# Reshaping a nanobody against a CDGSH iron-binding domain

The surface this nanobody covered combined a patch of strands, a loop and a short helix. It belonged to an arachnid protein containing a CDGSH-type iron-binding zinc finger domain. All structures and binding effects described here were computed rather than measured, and may be mistaken.

Target: MPGNQEIYLNYLPWATTAIAVGYAIYMTLKTSSEEKKNDKINTKIDLQNSKVVTTCDIEDVGTKSVYCRCWKSSTFPKCDGSHNKHNEETGDNVGPLIIQKK

Starting nanobody: QVQLQESGGGLVQPGGSLRLSCAASGRTDGIIFMSWFRQAPGKEREFVAVANWDDDSTFYADSVQGRFTVSRDDAKNTVYLQMNSLKPEDTAVYYCAIERETDDYHVPQYWGQGTQVTVSA

Predicted structure:
């Protein structure tokens, strides 16, 4: 029968492989969970409603109206410029929807 | 082409006040937002405040809410940043920026050169 040190040497590659596989599985599951948690686009507006829908009459637009696309405006559905904070914090490139009469 | 000129920076003691100005010249039609950002040495640039050009609405970063106020003078195409109750952590180069609609349906952002604000005893 091989000595104790020879037994450890024969199994060491398997032990390191098991640790690596376990860590890879852990990182995969953790990443998937965090991505699922972070997939919400709307984190602020009317969160008690099952769905947020806004309607606007074309007559209420006037000459020009600027609407939020970042879901963080304190004057939603109108844009308050908070996309600037969002972009600076996240590296995103969100801007408003502009509707105007020509 | 729009040019932005910041002014009003300087050295001030903690608890003091400064008023920054940002004057826009050149192509100033189509301005939608005028914003303030700041960058301290060794840190990433951060948002400070924004004014909506179409109405009086403003939005502030949490770190300056209640201490800083944005106002504007439409006749001069100028926005102001009133900074009260200044703290050492407000030390930074302050930049103004505008979002201006162009004839080709884009809304680029234009930046000024910055003005230094230093808050120290």
């Amino acid at each position: 029968m091989p000595g104790n040190q020879e037994i450890y040497l024969n199994y060491l590659p398997w032990a390191t492989t098991a640790i690596a596989v376990g860590y890879a599985i852990y990182m995969t599951l953790k990443t998937s969970s965090e991505e699922k948690k972070n997939d919400k686009i709307n984190t602020k507006i009317d969160l008690q409603n099952s769905k947020v829908v806004t309607t606007c009459d074309i007559e209420d637009v006037g000459t020009k109206s600027v609407y939020c696309r970042c879901w963080k405006s304190s004057t939603f559905p109108k844009c308050d410029g908070s996309h600037n904070k969002h972009n600076e914090e996240t590296g995103d490139n969100v801007g408003p929807l502009i509707i105007q009469k020509k | 082409q729009v040019q932005l000129q910041e002014s009003g920076g300087g050295l001030v003691q903690p608890g003091g006040s400064l008023r920054l100005s940002c004057a826009a010249s050149g192509r100033t039609d189509g301005i939608i937002f005028m914003s303030w950002f700041r960058q301290a040495p060794g840190k990433e640039r951060e948002f400070v405040a924004v004014a909506n050009w179409d109405d009086d609405s403003t939005f502030y970063a949490d770190s300056v809410q209640g201490r800083f106020t944005v106002s504007r003078d439409d006749a001069k195409n100028t926005v102001y940043l009133q900074m009260n109750s200044l703290k050492p952590e407000d030390t930074a180069v302050y930049y103004c920026a505008i979002e201006r609609e162009t004839d080709d349906y884009h809304v680029p952002q234009y930046w000024g050169q910055g003005t230094q604000v230093t808050v120290s005893a």

Residues are numbered sequentially along each chain, without an antibody numbering scheme. Every change was made in the nanobody, and each mutant was built on and compared with the current lead, initially the starting design.

## Ile32→Leu/Glu101→Leu

Ile32 in CDR1 grazed target Lys64, Val66 and Ile98. Glu101 in CDR3 formed a salt bridge with target Lys64 and a hydrogen bond to Gln100. The pair of changes left predicted affinity about as it was, and was not kept.

Leu32 brushed only Lys64 and Ile98, while Leu101 packed against Ile98. Hydrophobic contact may have compensated for the lost polar bonds.

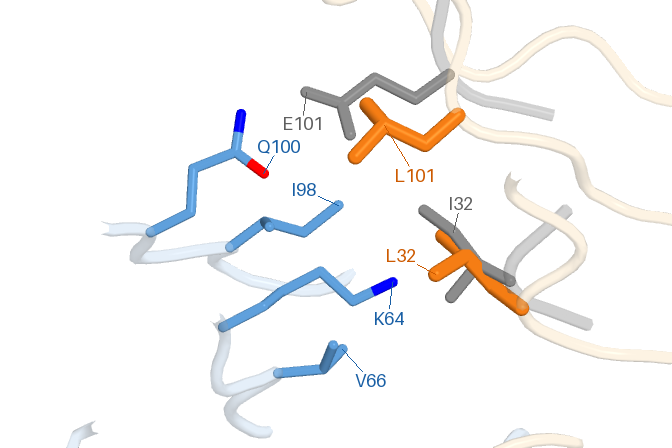
Ile32→Leu/Glu101→Leu near target Lys64, Val66, Ile98 and Gln100, with old side chains gray, new ones orange and target residues blue. Dashes in these pictures mark polar contacts in a single prediction; only those that persist from model to model count as bonds in the text.

## Asn52→Ser

Asn52 in CDR2 made only glancing contact with target Cys79. The serine variant probably bound better, according to the prediction, and became the current lead.

Ser52 had no steady target contact, although framework Arg45 gained packing against target Glu88. A smaller residue may have eased the fit, but the contacts offered no clear explanation.

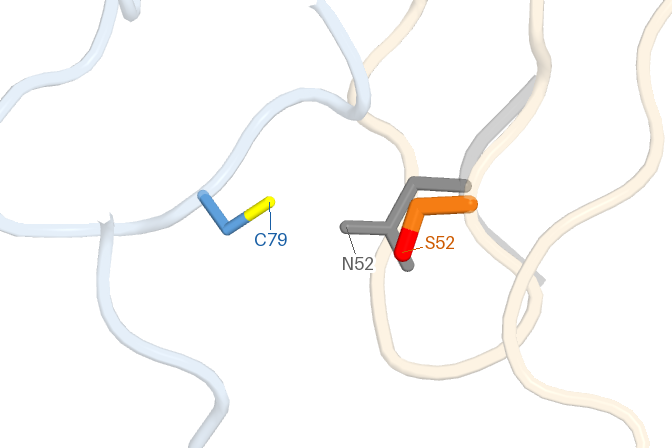
Asn52→Ser beside target Cys79.

## Glu99→Leu/Val107→Leu

In CDR3, Glu99 hydrogen-bonded to target His83 and Asn84, and Val107 skimmed target Ile98. This mutant was flagged for a possible large loss of predicted affinity.

No reliable binding mode emerged. Leucine cannot make the side-chain hydrogen bonds of Glu99, a plausible cause, though the two changes were not separated.

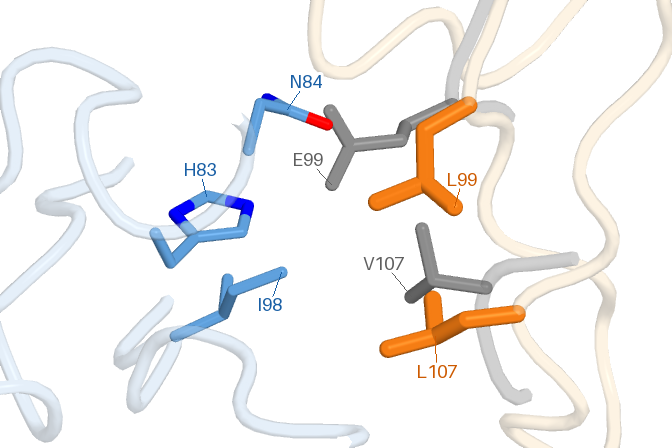
Glu99→Leu/Val107→Leu laid onto the earlier pose, with target His83, Asn84 and Ile98.

## Ile32→Trp

Ile32 lay lightly against target Lys64, Val66 and Ile98. If tested, the tryptophan mutant would be expected to fall far behind the current lead.

Trp32 packed against all of these residues, but its neighbor Phe33 lost contact with target Val66. The bulky ring may have disturbed how CDR1 sat, so more contact at one position need not mean a better interface.

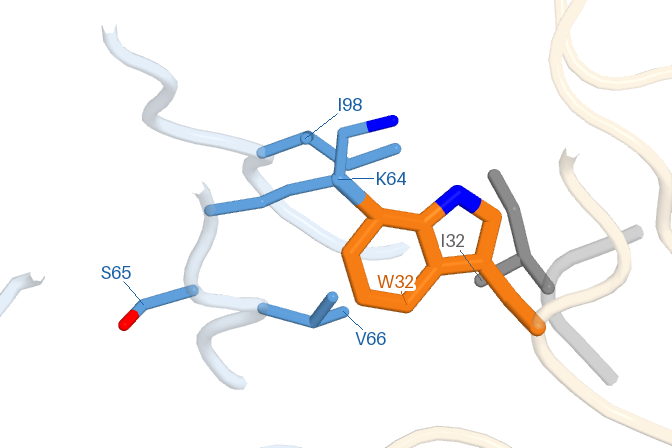
Ile32→Trp with target Lys64, Val66 and Ile98.

## Phe33→Leu

Phe33 in CDR1 bridged target Val66 and the stretch containing Cys79, Asp80, Gly81 and His83. Per the model, leucine probably impaired recognition severely.

The mutant could not be placed with confidence. Leucine is also hydrophobic, so the reach and flat shape of the ring were likely what mattered.

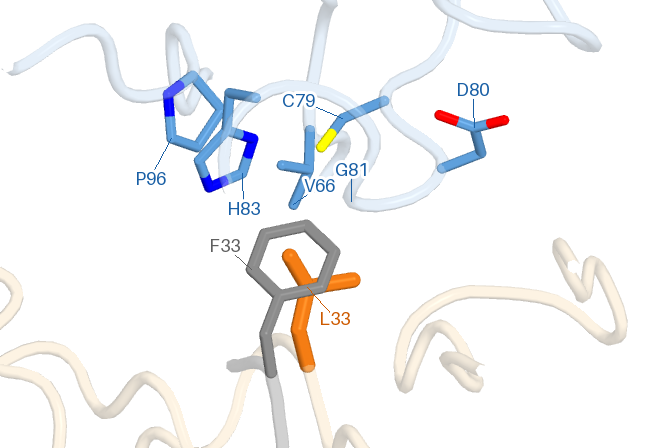
Phe33→Leu among target Val66, Cys79, Asp80, Gly81 and His83.

## Phe59→Leu

Phe59 in CDR2 rested on target Asp80, Ser82 and Lys85. Changing it to leucine weakened predicted affinity.

Of these partners, Leu59 kept only Ser82, and new packing between framework Phe47 and target Glu88 did not make up the difference. A broad ring seemed better able to cover this surface.

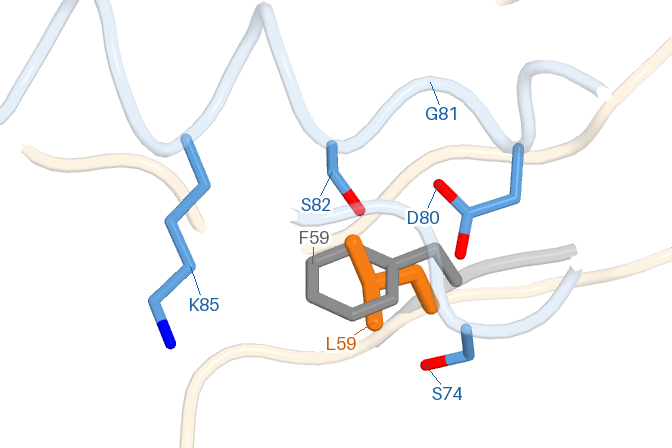
Phe59→Leu with target Asp80, Ser82 and Lys85.

## Asp54→Gln/Thr58→Lys

In CDR2, Asp54 just reached target Lys64 and Val66, while Thr58 had no lasting contact. This variant was predicted to bind better and became the current lead, carrying Ser52 with it.

Gln54 packed on target Val66, and nanobody Ile32 settled against target Ile98. Lys58 stayed clear of the target. A longer, neutral side chain plausibly suited valine better than a carboxylate did, but neither change was tried alone.

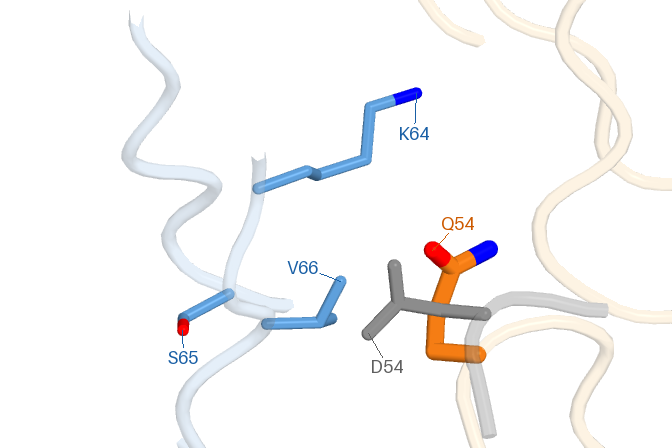
Asp54→Gln beside target Lys64, Ser65 and Val66.

## Val50→Glu

Val50 in CDR2 packed against target Gly81. Glutamate raised a flag for a possible steep drop in predicted affinity.

The model found no convincing complex. Glycine lets a partner come close to the backbone, which probably left little room for a longer, charged side chain.

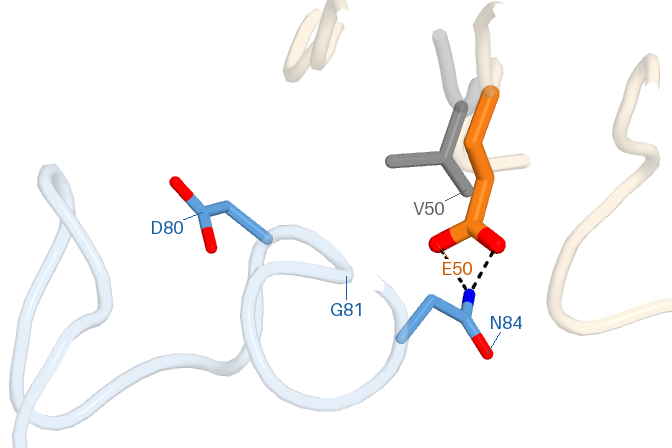
Val50→Glu near target Asp80, Gly81 and Asn84.

## Val50→Arg

This change put a positive charge where Val50 met target Gly81. In a test, the mutant should trail the current lead by a wide margin, if the prediction holds.

Its placement was also uncertain. With both charges disfavored, crowding or the cost of burying a charge seemed likelier than simple repulsion.

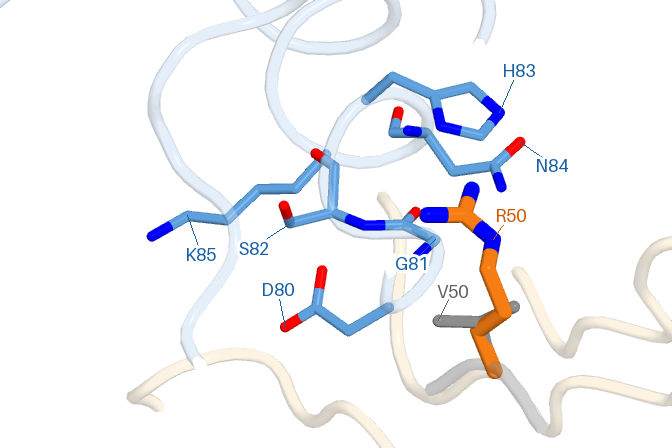
Val50→Arg laid onto the earlier pose, with target Asp80, Gly81, Ser82 and Asn84.

## Ser57→Pro

Ser57 in CDR2 lay against target Asp80. The model suggested that proline greatly impaired recognition.

Pro57 kept that contact and added target Thr75, but nanobody Gln54 lost target Val66, and framework Phe37 lost target Asn84. Proline's constrained backbone may have reshaped CDR2 and shifted the fit elsewhere.

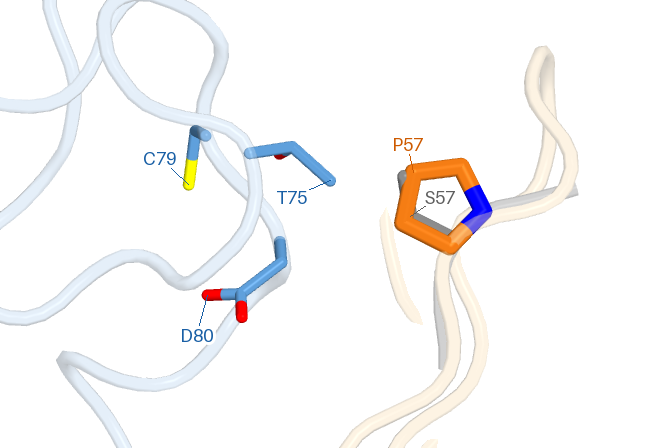
Ser57→Pro with target Thr75, Cys79 and Asp80.

## Val50→Leu

Here the Val50 side chain facing target Gly81 grew by one carbon and remained nonpolar. Predicted affinity weakened sharply.

Again no dependable pose was found. Charge alone could therefore not explain the results at this position, and a tight limit on size or shape fitted all three replacements.

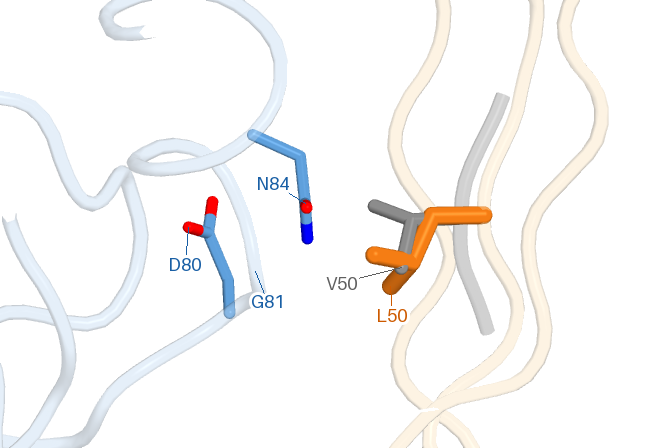
Val50→Leu near target Asp80, Gly81 and Asn84.

## Glu99→Asp

Glu99 hydrogen-bonded to His83 and Asn84 on the target helix. The aspartate variant probably bound much worse, by the model's estimate.

Asp99 hardly reached either partner. Nanobody Gln109 and Phe37 also lost their contacts with target Asn84, as did Ile32 with target Ile98. Since the charge was preserved, glutamate's extra length appeared essential to the hydrogen bonds.

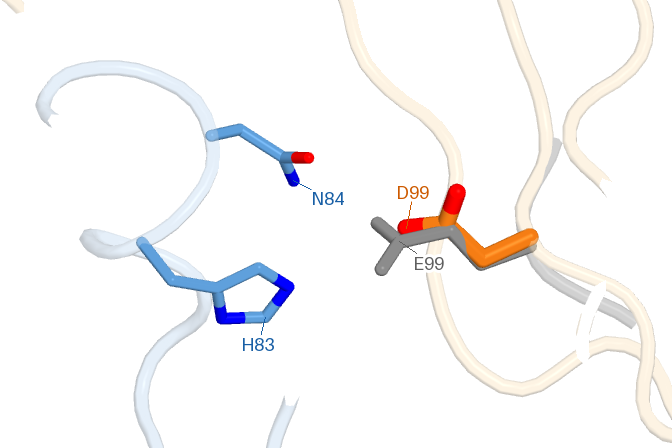
Glu99→Asp facing target His83 and Asn84.

## Phe59→Lys/Glu101→Tyr

Phe59 covered target Asp80, Ser82 and Lys85, while Glu101 bonded to target Lys64 and Gln100. The prediction flagged a possible major affinity loss.

Lys59 traded its packing for a hydrogen bond to target Ser74 and came near the like-charged target Lys44. Tyr101 packed on target Ile98 and Gln100 and still hydrogen-bonded to the latter, but the salt bridge was gone. Lost packing and repulsion at position 59 could have contributed, though either change might have been costly.

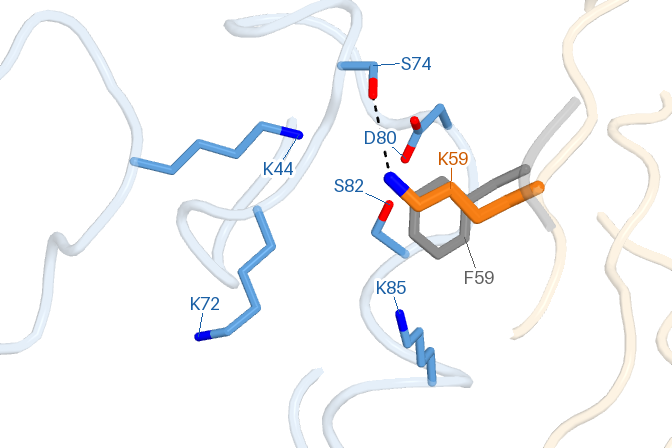
Phe59→Lys with target Lys44, Ser74, Asp80, Ser82 and Lys85.

## Ile32→Pro

In the current lead, Ile32 packed on target Val66 and Ile98. The proline mutant would be expected to test far behind it.

No trustworthy arrangement of the complex appeared. Proline may have both shortened the hydrophobic reach and distorted the backbone next to Phe33.

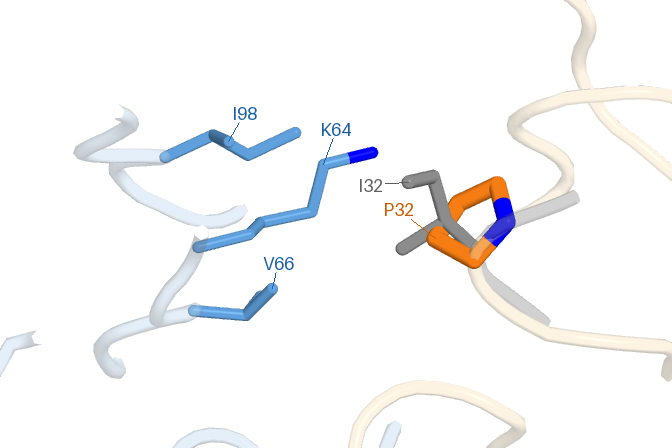
Ile32→Pro laid onto the earlier pose, with target Lys64, Val66 and Ile98.

## Phe59→Trp/Glu99→Asp

Phe59 sat on target Asp80, Ser82 and Lys85, and Glu99 engaged target His83 and Asn84. Per the model, changing both probably did severe harm to recognition.

The binding mode was left unresolved. Asp99 alone had already been heavily penalized, so this mutant said little about tryptophan except that it offered no rescue.

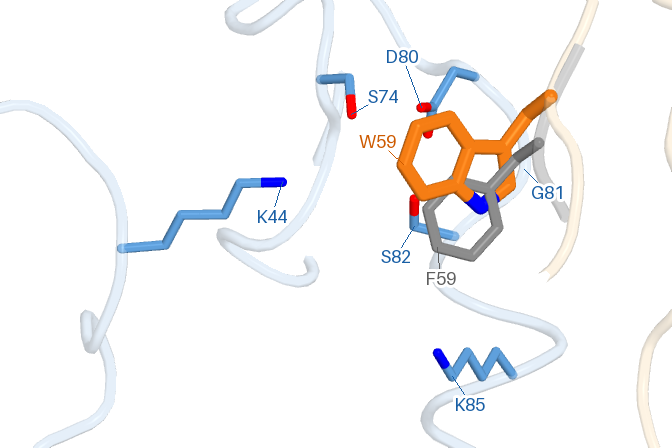
Phe59→Trp near target Asp80, Ser82 and Lys85.

## Ile32→Leu

Ile32, resting on target Val66 and Ile98, was now changed to leucine on its own. Predicted affinity stayed about level, and the current lead was retained.

Leu32 held on to Ile98, while both it and nanobody Phe33 lost Val66. An aliphatic residue of the same size seemed adequate here.

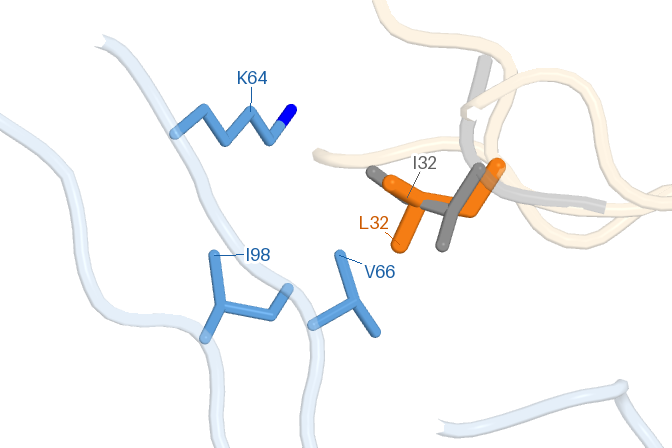
Ile32→Leu with target Lys64, Val66 and Ile98.

## Lys58→Thr/Glu101→Phe

Lys58 had no stable target partner, whereas Glu101 paired with target Lys64 and Gln100. This variant was computed to bind much worse.

The restored Thr58 grazed target Asp80, and Phe101 packed on target Ile98 and Gln100 without polar bonds. Nanobody Ile32 and Ser57 lost their packing. Because Leu101 had been tolerated in an earlier pair, the missing salt bridge seemed an incomplete explanation; ring bulk or the reversion at position 58 may have mattered.

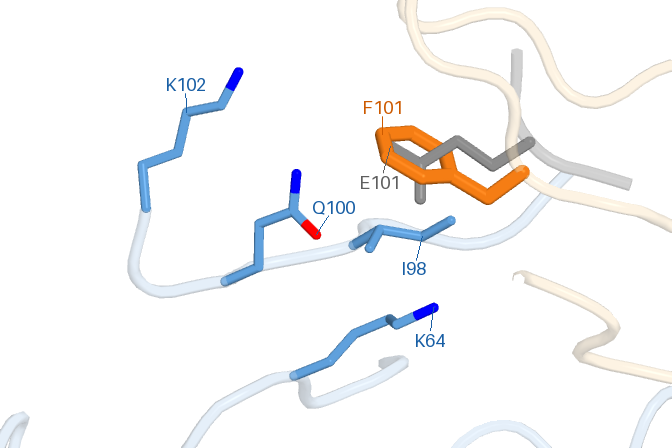
Glu101→Phe among target Lys64, Ile98, Gln100 and Lys102.

## Phe33→Trp/Ser57→Lys

Phe33 spanned target Val66, Cys79, Asp80, Gly81 and His83, and Ser57 touched target Asp80. The mutant drew a flag for a possible large fall in predicted affinity.

The model could not settle on a pose. Tryptophan may have overfilled the space occupied by Phe33, but a cost from Lys57 could not be excluded.

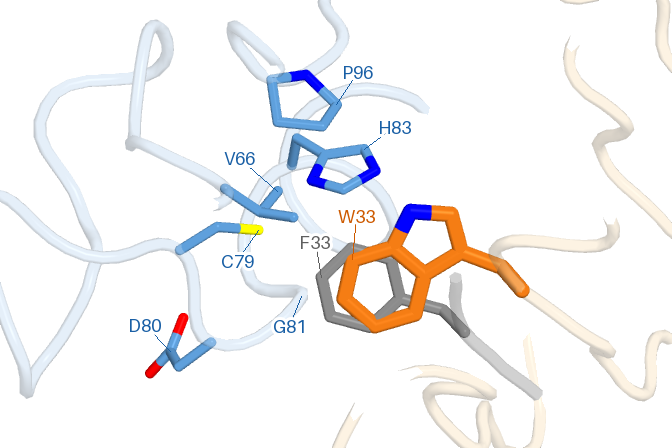
Phe33→Trp with target Val66, Cys79, Asp80, Gly81 and His83.

## Phe33→Ser/Ser57→Tyr

These changes shrank Phe33, which lay between target Val66 and His83, and enlarged Ser57 beside target Asp80. If tested, the mutant was expected to come out far behind the current lead.

It yielded no credible pose. Losing the ring at position 33 was a likely cause, given the result with leucine, while the effect of Tyr57 remained unknown.

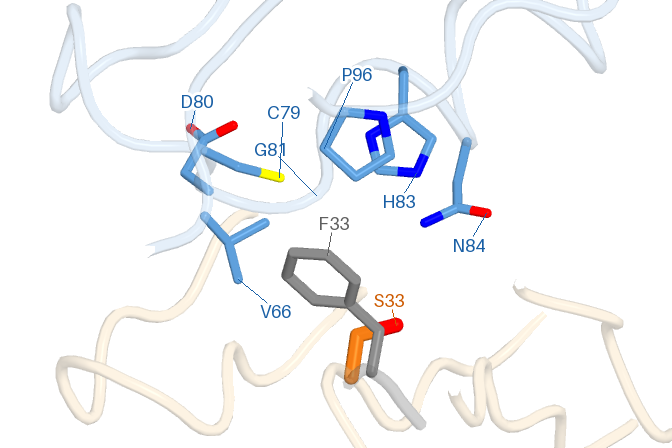
Phe33→Ser with target Val66, Cys79, Asp80, Gly81 and His83.

## The resulting design

The best design carried Asn52→Ser/Asp54→Gln/Thr58→Lys, all in CDR2. It was predicted to bind far better than the starting nanobody, with moderate confidence in the modelled interface.

Final nanobody: QVQLQESGGGLVQPGGSLRLSCAASGRTDGIIFMSWFRQAPGKEREFVAVASWQDDSKFYADSVQGRFTVSRDDAKNTVYLQMNSLKPEDTAVYYCAIERETDDYHVPQYWGQGTQVTVSA

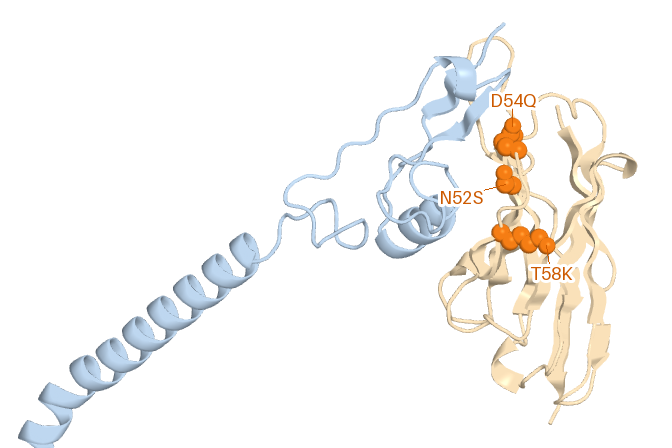
The whole final complex, with the target pale blue, the nanobody pale orange and the changed side chains as orange spheres.

## What this target wanted from a binder

The predictions favored a close fit over the target's Cys79 to Lys85 stretch. On the nanobody, that meant phenylalanine at 33 and 59, a compact valine at 50 against target Gly81, and glutamate at 99, long enough to reach target His83 and Asn84. Nanobody Phe37, Arg45, Phe47 and Gln109 also contacted the target helix, but were never varied.

On the strands, target Val66 and Ile98 suited a medium aliphatic residue at nanobody position 32. Glu101 supplied polar bonds to target Lys64 and Gln100, although leucine appeared tolerable there. The predicted gains came at lightly engaged CDR2 positions, from a small serine at 52 and from Gln54 and Lys58 together.

The predictions argued against larger or charged residues at 50, shortening Glu99, removing the ring at 33 or 59, tryptophan at 32, and proline at 32 or 57. Aromatics at 101 and tryptophan at 33 looked unfavorable too, but were seen only alongside other changes.